# Nanobody design against an RND transporter from Betaproteobacteria

Target sequence: MKKSPMTALLLAAATTLAGAQPLIDGEVRKVDAAQNKITLKHGEIAHLDMPPMSMVFQVKDPALLAKVKAGDKVRFSVDRIDGVYTVTAIELAK

Starting nanobody, numbered sequentially along the chain: EVQLVESGGGLVQPGGSLRLSCAASRFTFGFPPMYWVRQAPGKGLEWVSEIDQDGDSTKYPDSVKGRFTISRDNAKNTLYLQMNSLRPEDTAVYYCAAQAELRRGGRNYPFFYRGQGTLVTVSS

The predicted pose of the binder on its target:
């Protein structure tokens, strides 16, 4: 078995697999803590084929909503969980 | 399952007009916010318009403001886009979309639905 070139390729692939989802730029339009939802005017979400627009997102962890309020500029991560676009991380941009 | 079917696309000369329609299946909880988005050949999706549940609030990007008008007829479950003063750069597949809620486990979850699109070609 030839190890040297395939071993180097696997290390590069492992580095690629460790990459996180990109943070998306957005602005908080509304926080609905009672329903664990947030309305964001967001930039393009390429991995979900979403243009820049405003939409309502579910939030994975309710604690994420405590960090933000309407009007805040944010960066966030989003994924499709059980068919629902869900914010998985959010932070103030400035 | 929500279904959205667009119609009314076609070939039109610059400066012309078209009216797009989107027939929606019955929504579970009233009438959701609805949208038009478009995709020009070789480009990403672009948001084109949005309308609230009652039709009282409409929004547009600067690229179409004053030329396009979104409207809805909730009795017919139909969304419309009136497109005037069309330009070659308006050439795209136009999609109807809705963010409708479905109940699961006692909570309402927002699902995003998009139709299959209708082609608009603006060319002399």
């Amino acid at each position: 078995m030839k190890k040297s070139p395939m071993t180097a390729l696997l290390l590069a692939a492992a580095t690629t697999l460790a990459g996180a989802q990109p943070l998306i730029d957005g602005e908080v339009r509304k926080v609905d803590a009672a329903q664990n939802k947030i309305t964001l005017k967001h930039g393009e979400i390429a991995h979900l084929d979403m243009p820049p627009m405003s939409m309502v997102f579910q939030v994975k962890d309710p604690a994420l909503l405590a960090k933000v309020k309407a009007g805040d500029k944010v960066r966030f991560s989003v994924d499709r969980i059980d068919g629902v676009y869900t914010v998985t991380a959010i932070e103030l941009a400035k | 399952e929500v279904q959205l079917v667009e119609s009314g696309g076609g070939l039109v000369q610059p400066g012309g007009s078209l009216r797009l329609s989107c027939a929606a299946s019955r929504f579970t909880f009233g009438f959701p916010p609805m949208y038009w988005v478009r995709q020009a050949p070789g480009k990403g999706l672009e948001w084109v318009s949005e309308i609230d549940q009652d039709g009282d609030s409409t929004k547009y990007p600067d690229s179409v403001k004053g030329r396009f008008t979104i409207s809805r007829d909730n009795a017919k479950n139909t969304l419309y886009l009136q497109m005037n003063s069309l330009r070659p750069e308006d050439t795209a597949v136009y999609y109807c979309a809705a963010q409708a809620e479905l109940r699961r486990g006692g909570r309402n979850y927002p699902f995003f639905y998009r139709g299959q699109g209708t082609l608009v070609t603006v060319s002399s």

All structures and binding effects described here were predicted by computation, and none was measured in an experiment.

## CDR2 and target S54

Trial 1 replaced E with Y at position 50 of the nanobody, and predicted binding was reduced. Neither the glutamate nor the tyrosine kept a steady contact with the target from this CDR2 position. Elsewhere, binder Y35 gained a hydrogen bond to the backbone of target S54, and binder W47 came to rest against target P51. These gains did not explain the poorer result, and the starting sequence remained the working design.

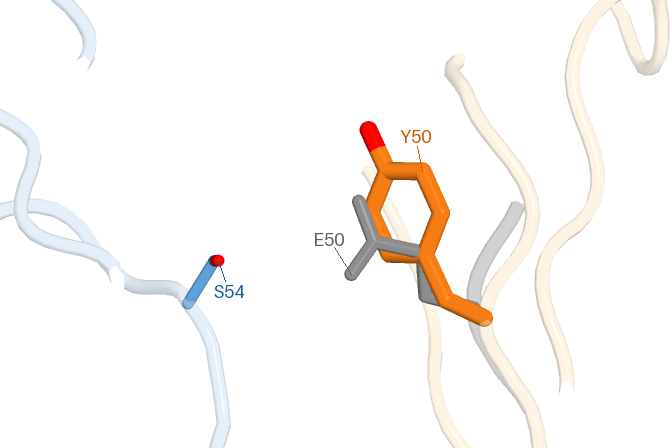
E to Y at position 50 is shown with target S54, with the old side chain in gray, the new one in orange and the target in blue. The close-ups each come from a single predicted structure, whose polar contacts are dashed; only those that persist from model to model count as bonds in the text.

## CDR3 along target V56 to Q58 and G83 to Y85

In trial 2, F to T at position 111 improved predicted binding. The phenylalanine had lain against target G83 and V84, whereas the threonine only grazed G83 and Y85. Its neighbour, binder P110, lost contact with target K37 but gained contacts with F57 and Q58, along with a hydrogen bond between its own backbone and that of target Y85. Removing the bulky ring probably let this stretch of CDR3 settle closer to the target strands. T111 was carried forward.

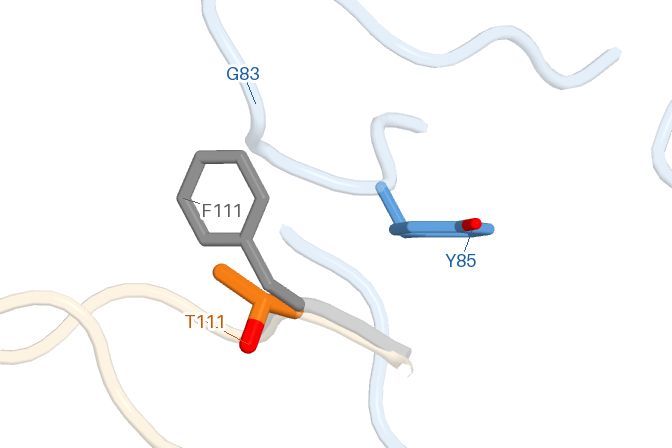
F to T at position 111 is shown with target G83 and Y85, with the old binder laid onto the new pose.

Trial 3, P to N at position 110, scored far below the working design. The proline had sat against target V56, F57, Q58 and V84 while making the backbone hydrogen bond with Y85. With asparagine, the nanobody could not be placed reliably on the target, so no new contacts could be assigned. Proline supplies both a compact nonpolar ring and a constrained backbone, and losing either may have mattered. P110 was retained.

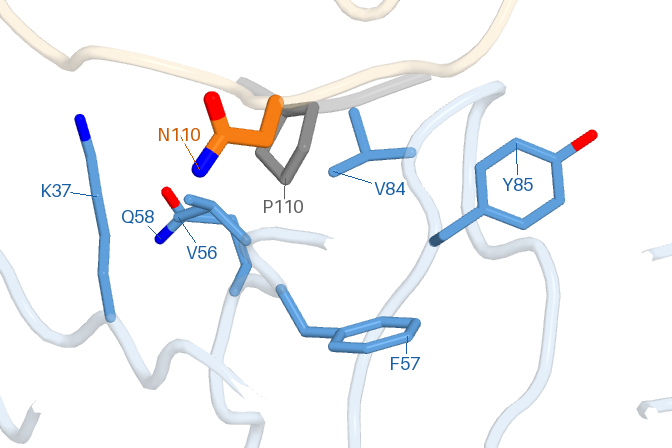
P to N at position 110 is shown among target K37, V56, F57, Q58, V84 and Y85.

With Y to I at position 109 in trial 4, computed binding went down sharply. The tyrosine had reached both Q58 and V84 of the target, but the isoleucine touched only V84. Binder P110 also lost its contact with target V84 and its backbone bond with Y85. Isoleucine branches right next to the backbone, a shape that may have disturbed the seating of the adjacent proline. The replacement was dropped.

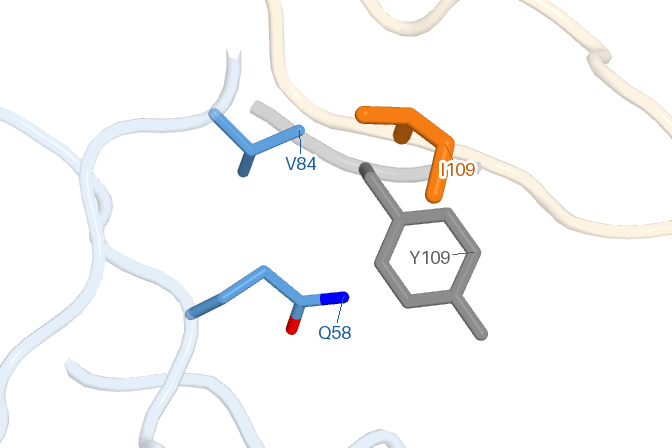
Y to I at position 109 is shown with target Q58 and V84.

Trial 5 combined P to V at position 33 with Y to L at position 109, and the pair came out ahead in the prediction. Position 33, in CDR1, had no lasting target contact before or after. The leucine preserved both of the tyrosine's contacts, with target Q58 and V84, which suggested that spanning them did not require an aromatic ring. Neither replacement was tried alone, so the gain could not be credited to just one. V33 and L109 both entered the working design.

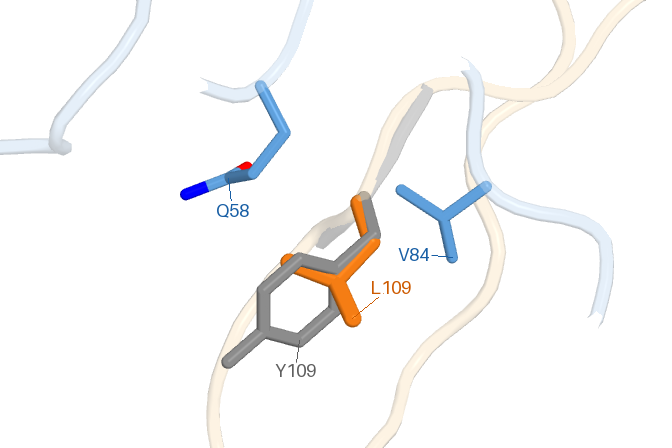
Y to L at position 109 is shown with target Q58 and V84.

## CDR3 at target M55 to Q58 and the D82 loop

Trial 6, Q to F at position 99, was predicted to impair binding severely. At the start of CDR3, the glutamine had rested on target M55 and V56 and formed a hydrogen bond to the V56 backbone. The variant gave no dependable model of the complex. A phenylalanine side chain cannot make that bond, and its ring may also have crowded the target strand. The working design kept Q99.

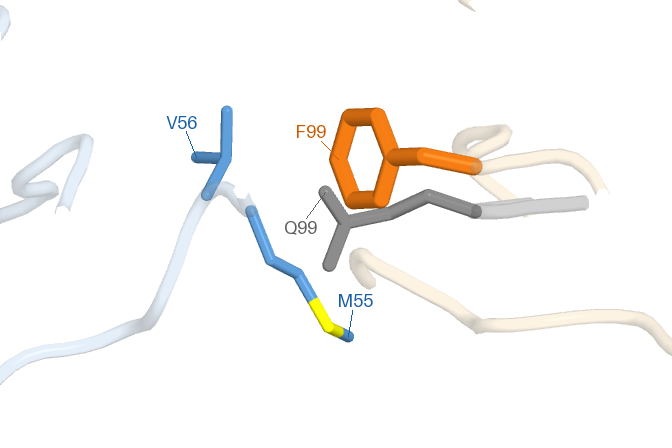
Q to F at position 99 is shown beside target M55 and V56.

R to H at position 104, in trial 7, greatly reduced predicted binding. The arginine had donated a hydrogen bond to the backbone of target D82, while the shorter histidine found no stable partner. Further along CDR3, L109 lost its contact with target Q58, and P110 lost its backbone bond with target Y85. The long arginine may therefore have acted as a tether that helped position the rest of the loop. It stayed in the design.

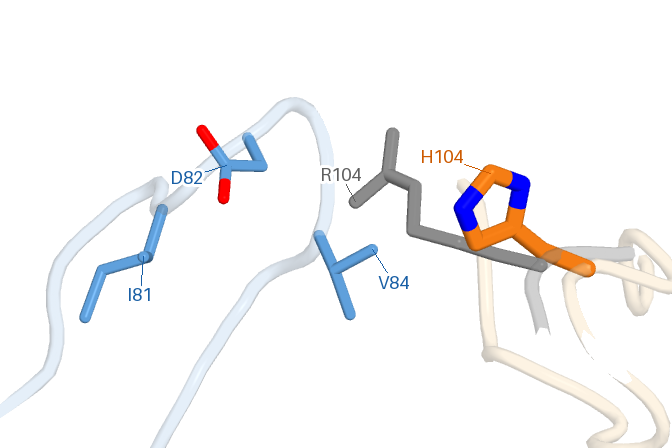
R to H at position 104 is shown with target I81, D82 and V84.

In trial 8, L to T at position 109 came out far behind in the prediction. Leucine had bridged target Q58 and V84, but with threonine the binding arrangement was too uncertain to read. Threonine is shorter and more polar than leucine, and it shares isoleucine's branch next to the backbone. The two poor results suggested that this position suited a side chain that carried its bulk further out. L109 was kept.

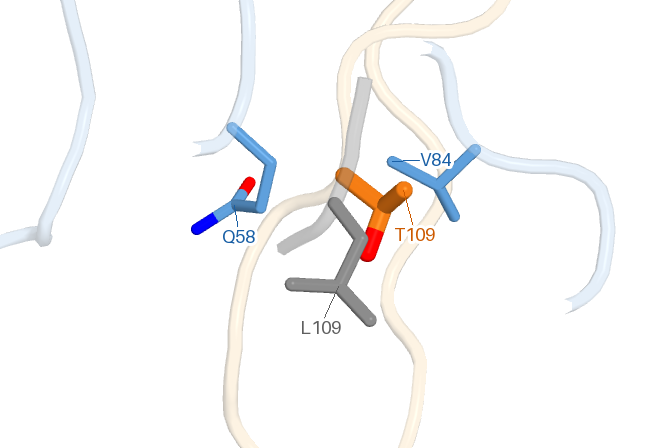
L to T at position 109 is shown with target Q58 and V84.

Trial 9 introduced Q to N at position 99, and computed binding went up by a large margin. The asparagine made the same contacts as the glutamine, lying against target M55 and V56 and bonding to the V56 backbone. The differences arose elsewhere: binder L102 now touched target G83, and binder T111 formed a hydrogen bond to the G83 backbone, although P110 lost contact with target V84. An amide shorter by one carbon plausibly preserved the anchor while letting CDR3 fit more closely around G83. N99 joined the working design.

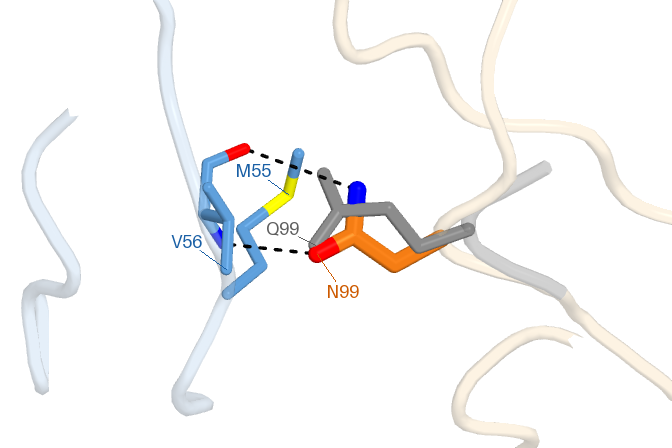
Q to N at position 99 is shown beside target M55 and V56.

## CDR loops across the K37, M53 and Y85 strands

Predicted binding was much reduced by P to F at position 110 in trial 10. The proline had covered target V56, F57 and Q58 and bonded to the Y85 backbone. Phenylalanine instead lay against K37 and V56, with its backbone bonding to Q58. Target K37 lost both its salt bridge with binder E101 and its hydrogen bond with the backbone of binder N108, and binder L102 left target G83. The large ring appeared to have shifted the loop, and the replacement was discarded.

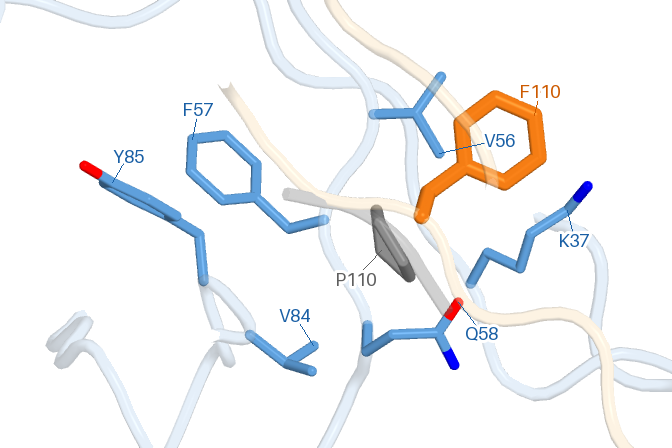
P to F at position 110 is shown among target K37, V56, F57, Q58, V84 and Y85.

Trial 11, E to D at position 50, left predicted binding essentially unchanged. In the working design, the glutamate only brushed target S54, and the shorter aspartate made no persistent contact. Keeping the negative charge at such a weakly engaged position probably altered little at the interface. E50 remained.

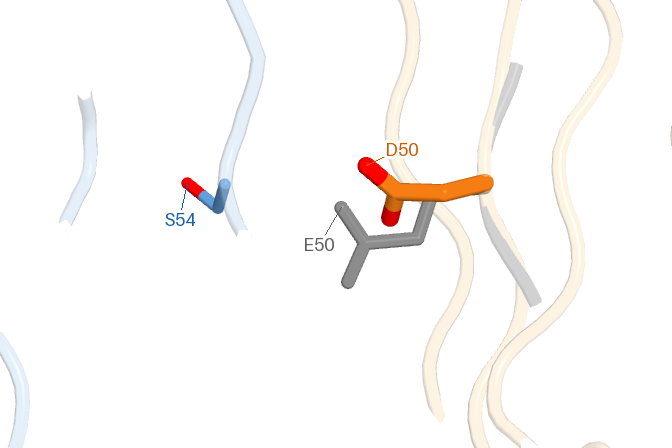
E to D at position 50 is shown with target S54.

T to K at position 111 scored far below the working design in trial 12. The threonine's hydrogen bond to the backbone of target G83 gave way to a glancing contact. The binder also lost the contact of L102 with target G83, the backbone bond of P110 with target Y85, and the bond from framework R114 to the backbone of target D49, while P110 regained contact with target K37. The long, charged lysine seemed a poor fit where a small hydroxyl side chain had approached the target backbone. T111 was retained.

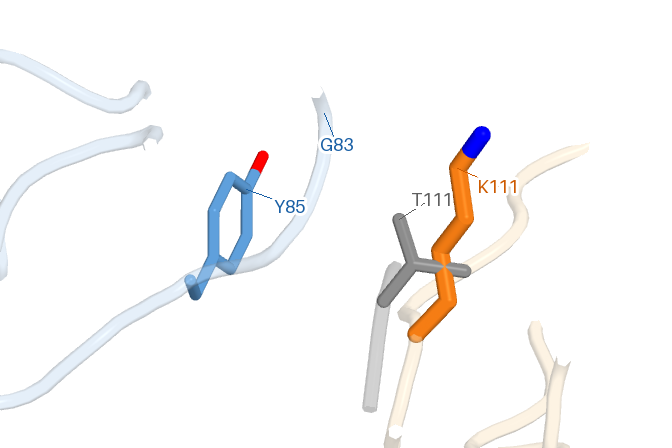
T to K at position 111 is shown with target G83 and Y85.

Trial 13 paired Y to F at position 35 with N to Y at position 99, and computed binding went down steeply. Binder Y35, in CDR1, had leaned on target M53 and bonded to the S54 backbone, while N99 had contacted target M55 and V56 and bonded to the V56 backbone. No trustworthy placement emerged for the variant. One replacement removed a hydroxyl and the other exchanged a small amide for a large ring, so both bonds were probably at risk. The result echoed that of phenylalanine at position 99, but the two effects could not be separated. Neither replacement was kept.

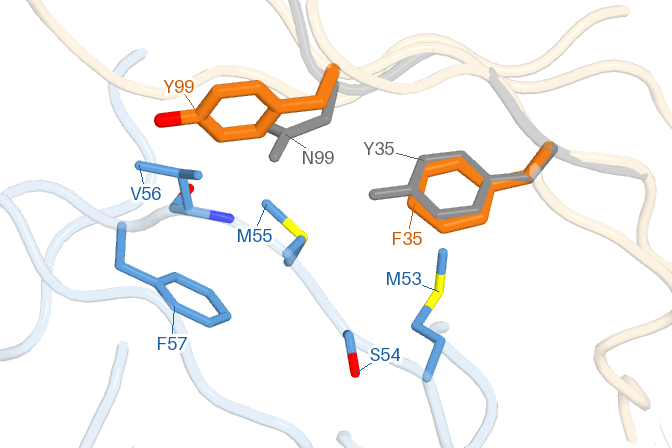
Y to F at position 35 and N to Y at position 99 are shown with target M53, S54, M55, V56 and F57, with the variant laid onto the earlier design's pose.

In trial 14, T to D at position 111 was predicted to impair binding strongly. The aspartate formed a salt bridge with target R80, touched Y85 and bonded to its backbone. Binder R114 also gained a salt bridge with target D49, and P110 a contact with target K37. Against this, the threonine's bond to G83 disappeared, as did the links from binder L102, N108 and L109 to target G83, K37 and Q58, respectively. The new charge pairs apparently did not make up for the altered fit of the loop, and T111 stayed.

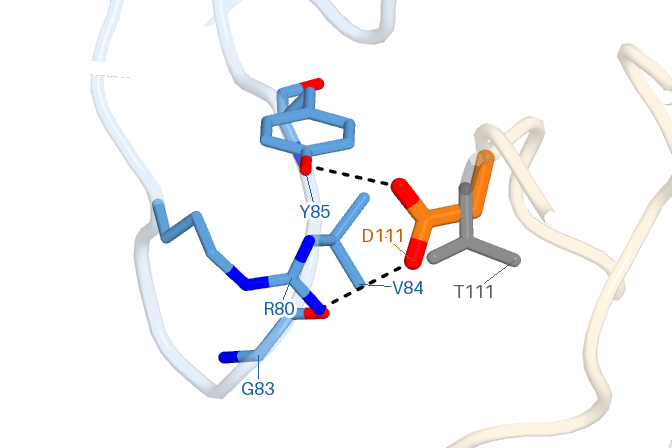
T to D at position 111 is shown with target R80, G83, V84 and Y85.

Trial 15, P to L at position 110, came out far behind in the prediction. Like phenylalanine, leucine lay against target K37 and V56 and bonded through its backbone to Q58, giving up the F57 contact and the Y85 bond. Binder N108 again lost its backbone bond to target K37. With polar, aromatic and aliphatic replacements all faring badly, proline's shape seemed more important than hydrophobicity alone. The working design kept P110.

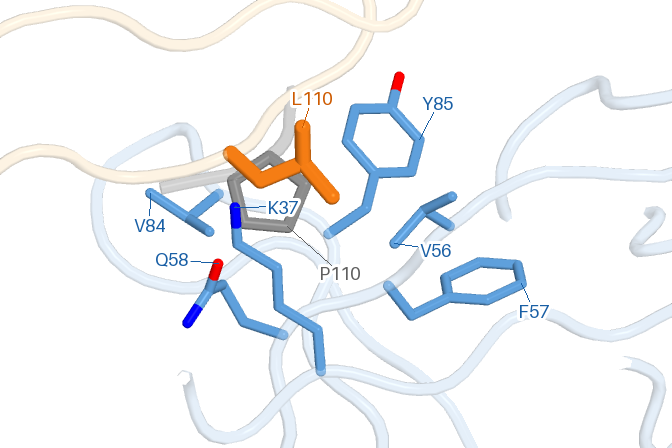
P to L at position 110 is shown among target K37, V56, F57, Q58, V84 and Y85.

Trial 16 combined Y to I at position 35 with R to G at position 104, and predicted binding was greatly reduced. Isoleucine still touched target M53 but lacked the tyrosine's hydrogen bond to the S54 backbone, and binder W47 lost its own contact with M53. Glycine kept neither the arginine's packing against target D82 nor its bond to that residue's backbone. Either replacement could have driven the decline, and neither was adopted.

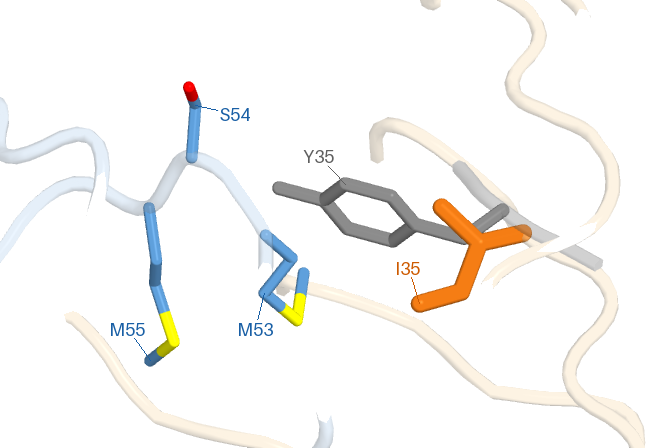
Y to I at position 35 is shown with target M53, S54 and M55.

## The whole interface

The best design was the one from trial 9, which scored far above the start and had a confidently predicted interface. It carried P to V at position 33, Q to N at position 99, Y to L at position 109 and F to T at position 111.

Final nanobody: EVQLVESGGGLVQPGGSLRLSCAASRFTFGFPVMYWVRQAPGKGLEWVSEIDQDGDSTKYPDSVKGRFTISRDNAKNTLYLQMNSLRPEDTAVYYCAANAELRRGGRNLPTFYRGQGTLVTVSS

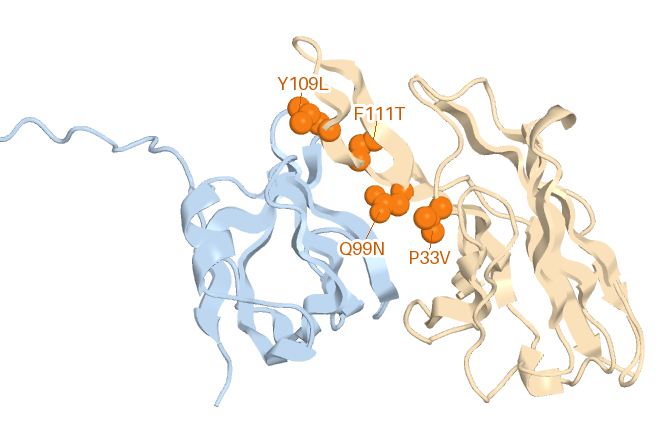
The final complex is shown with the target in pale blue, the binder in pale orange and the side chains that differ from the start as orange spheres.

The predictions favored a binder that combined nonpolar packing with hydrogen bonds to the target's backbone. Binder F112 lay against target M50, M53, M55 and Y85, and framework V37, L45 and W47 covered the patch around target P51 and M53. Binder E101 and N108 held target K37, L102 met G83, and R114 bonded to the D49 backbone. None of these positions was varied, so their roles rested on the modelled contacts alone.

Among the positions tried, the predictions favored a short amide at 99 for the backbone of target V56, a long arginine at 104 for D82, proline at 110 for V56 to Q58 and Y85, and a small, neutral threonine at 111 for G83. Leucine or tyrosine at 109 spanned target Q58 and V84. Tyrosine at 35 served both M53 and S54, although it was only replaced alongside other changes. The predictions disfavored aromatic rings at 50 and 99, histidine at 104, branching next to the backbone at 109, every replacement tried for P110, and bulk or charge at 111. Overall, they favored keeping CDR3 closely seated over adding contacts at the expense of that fit.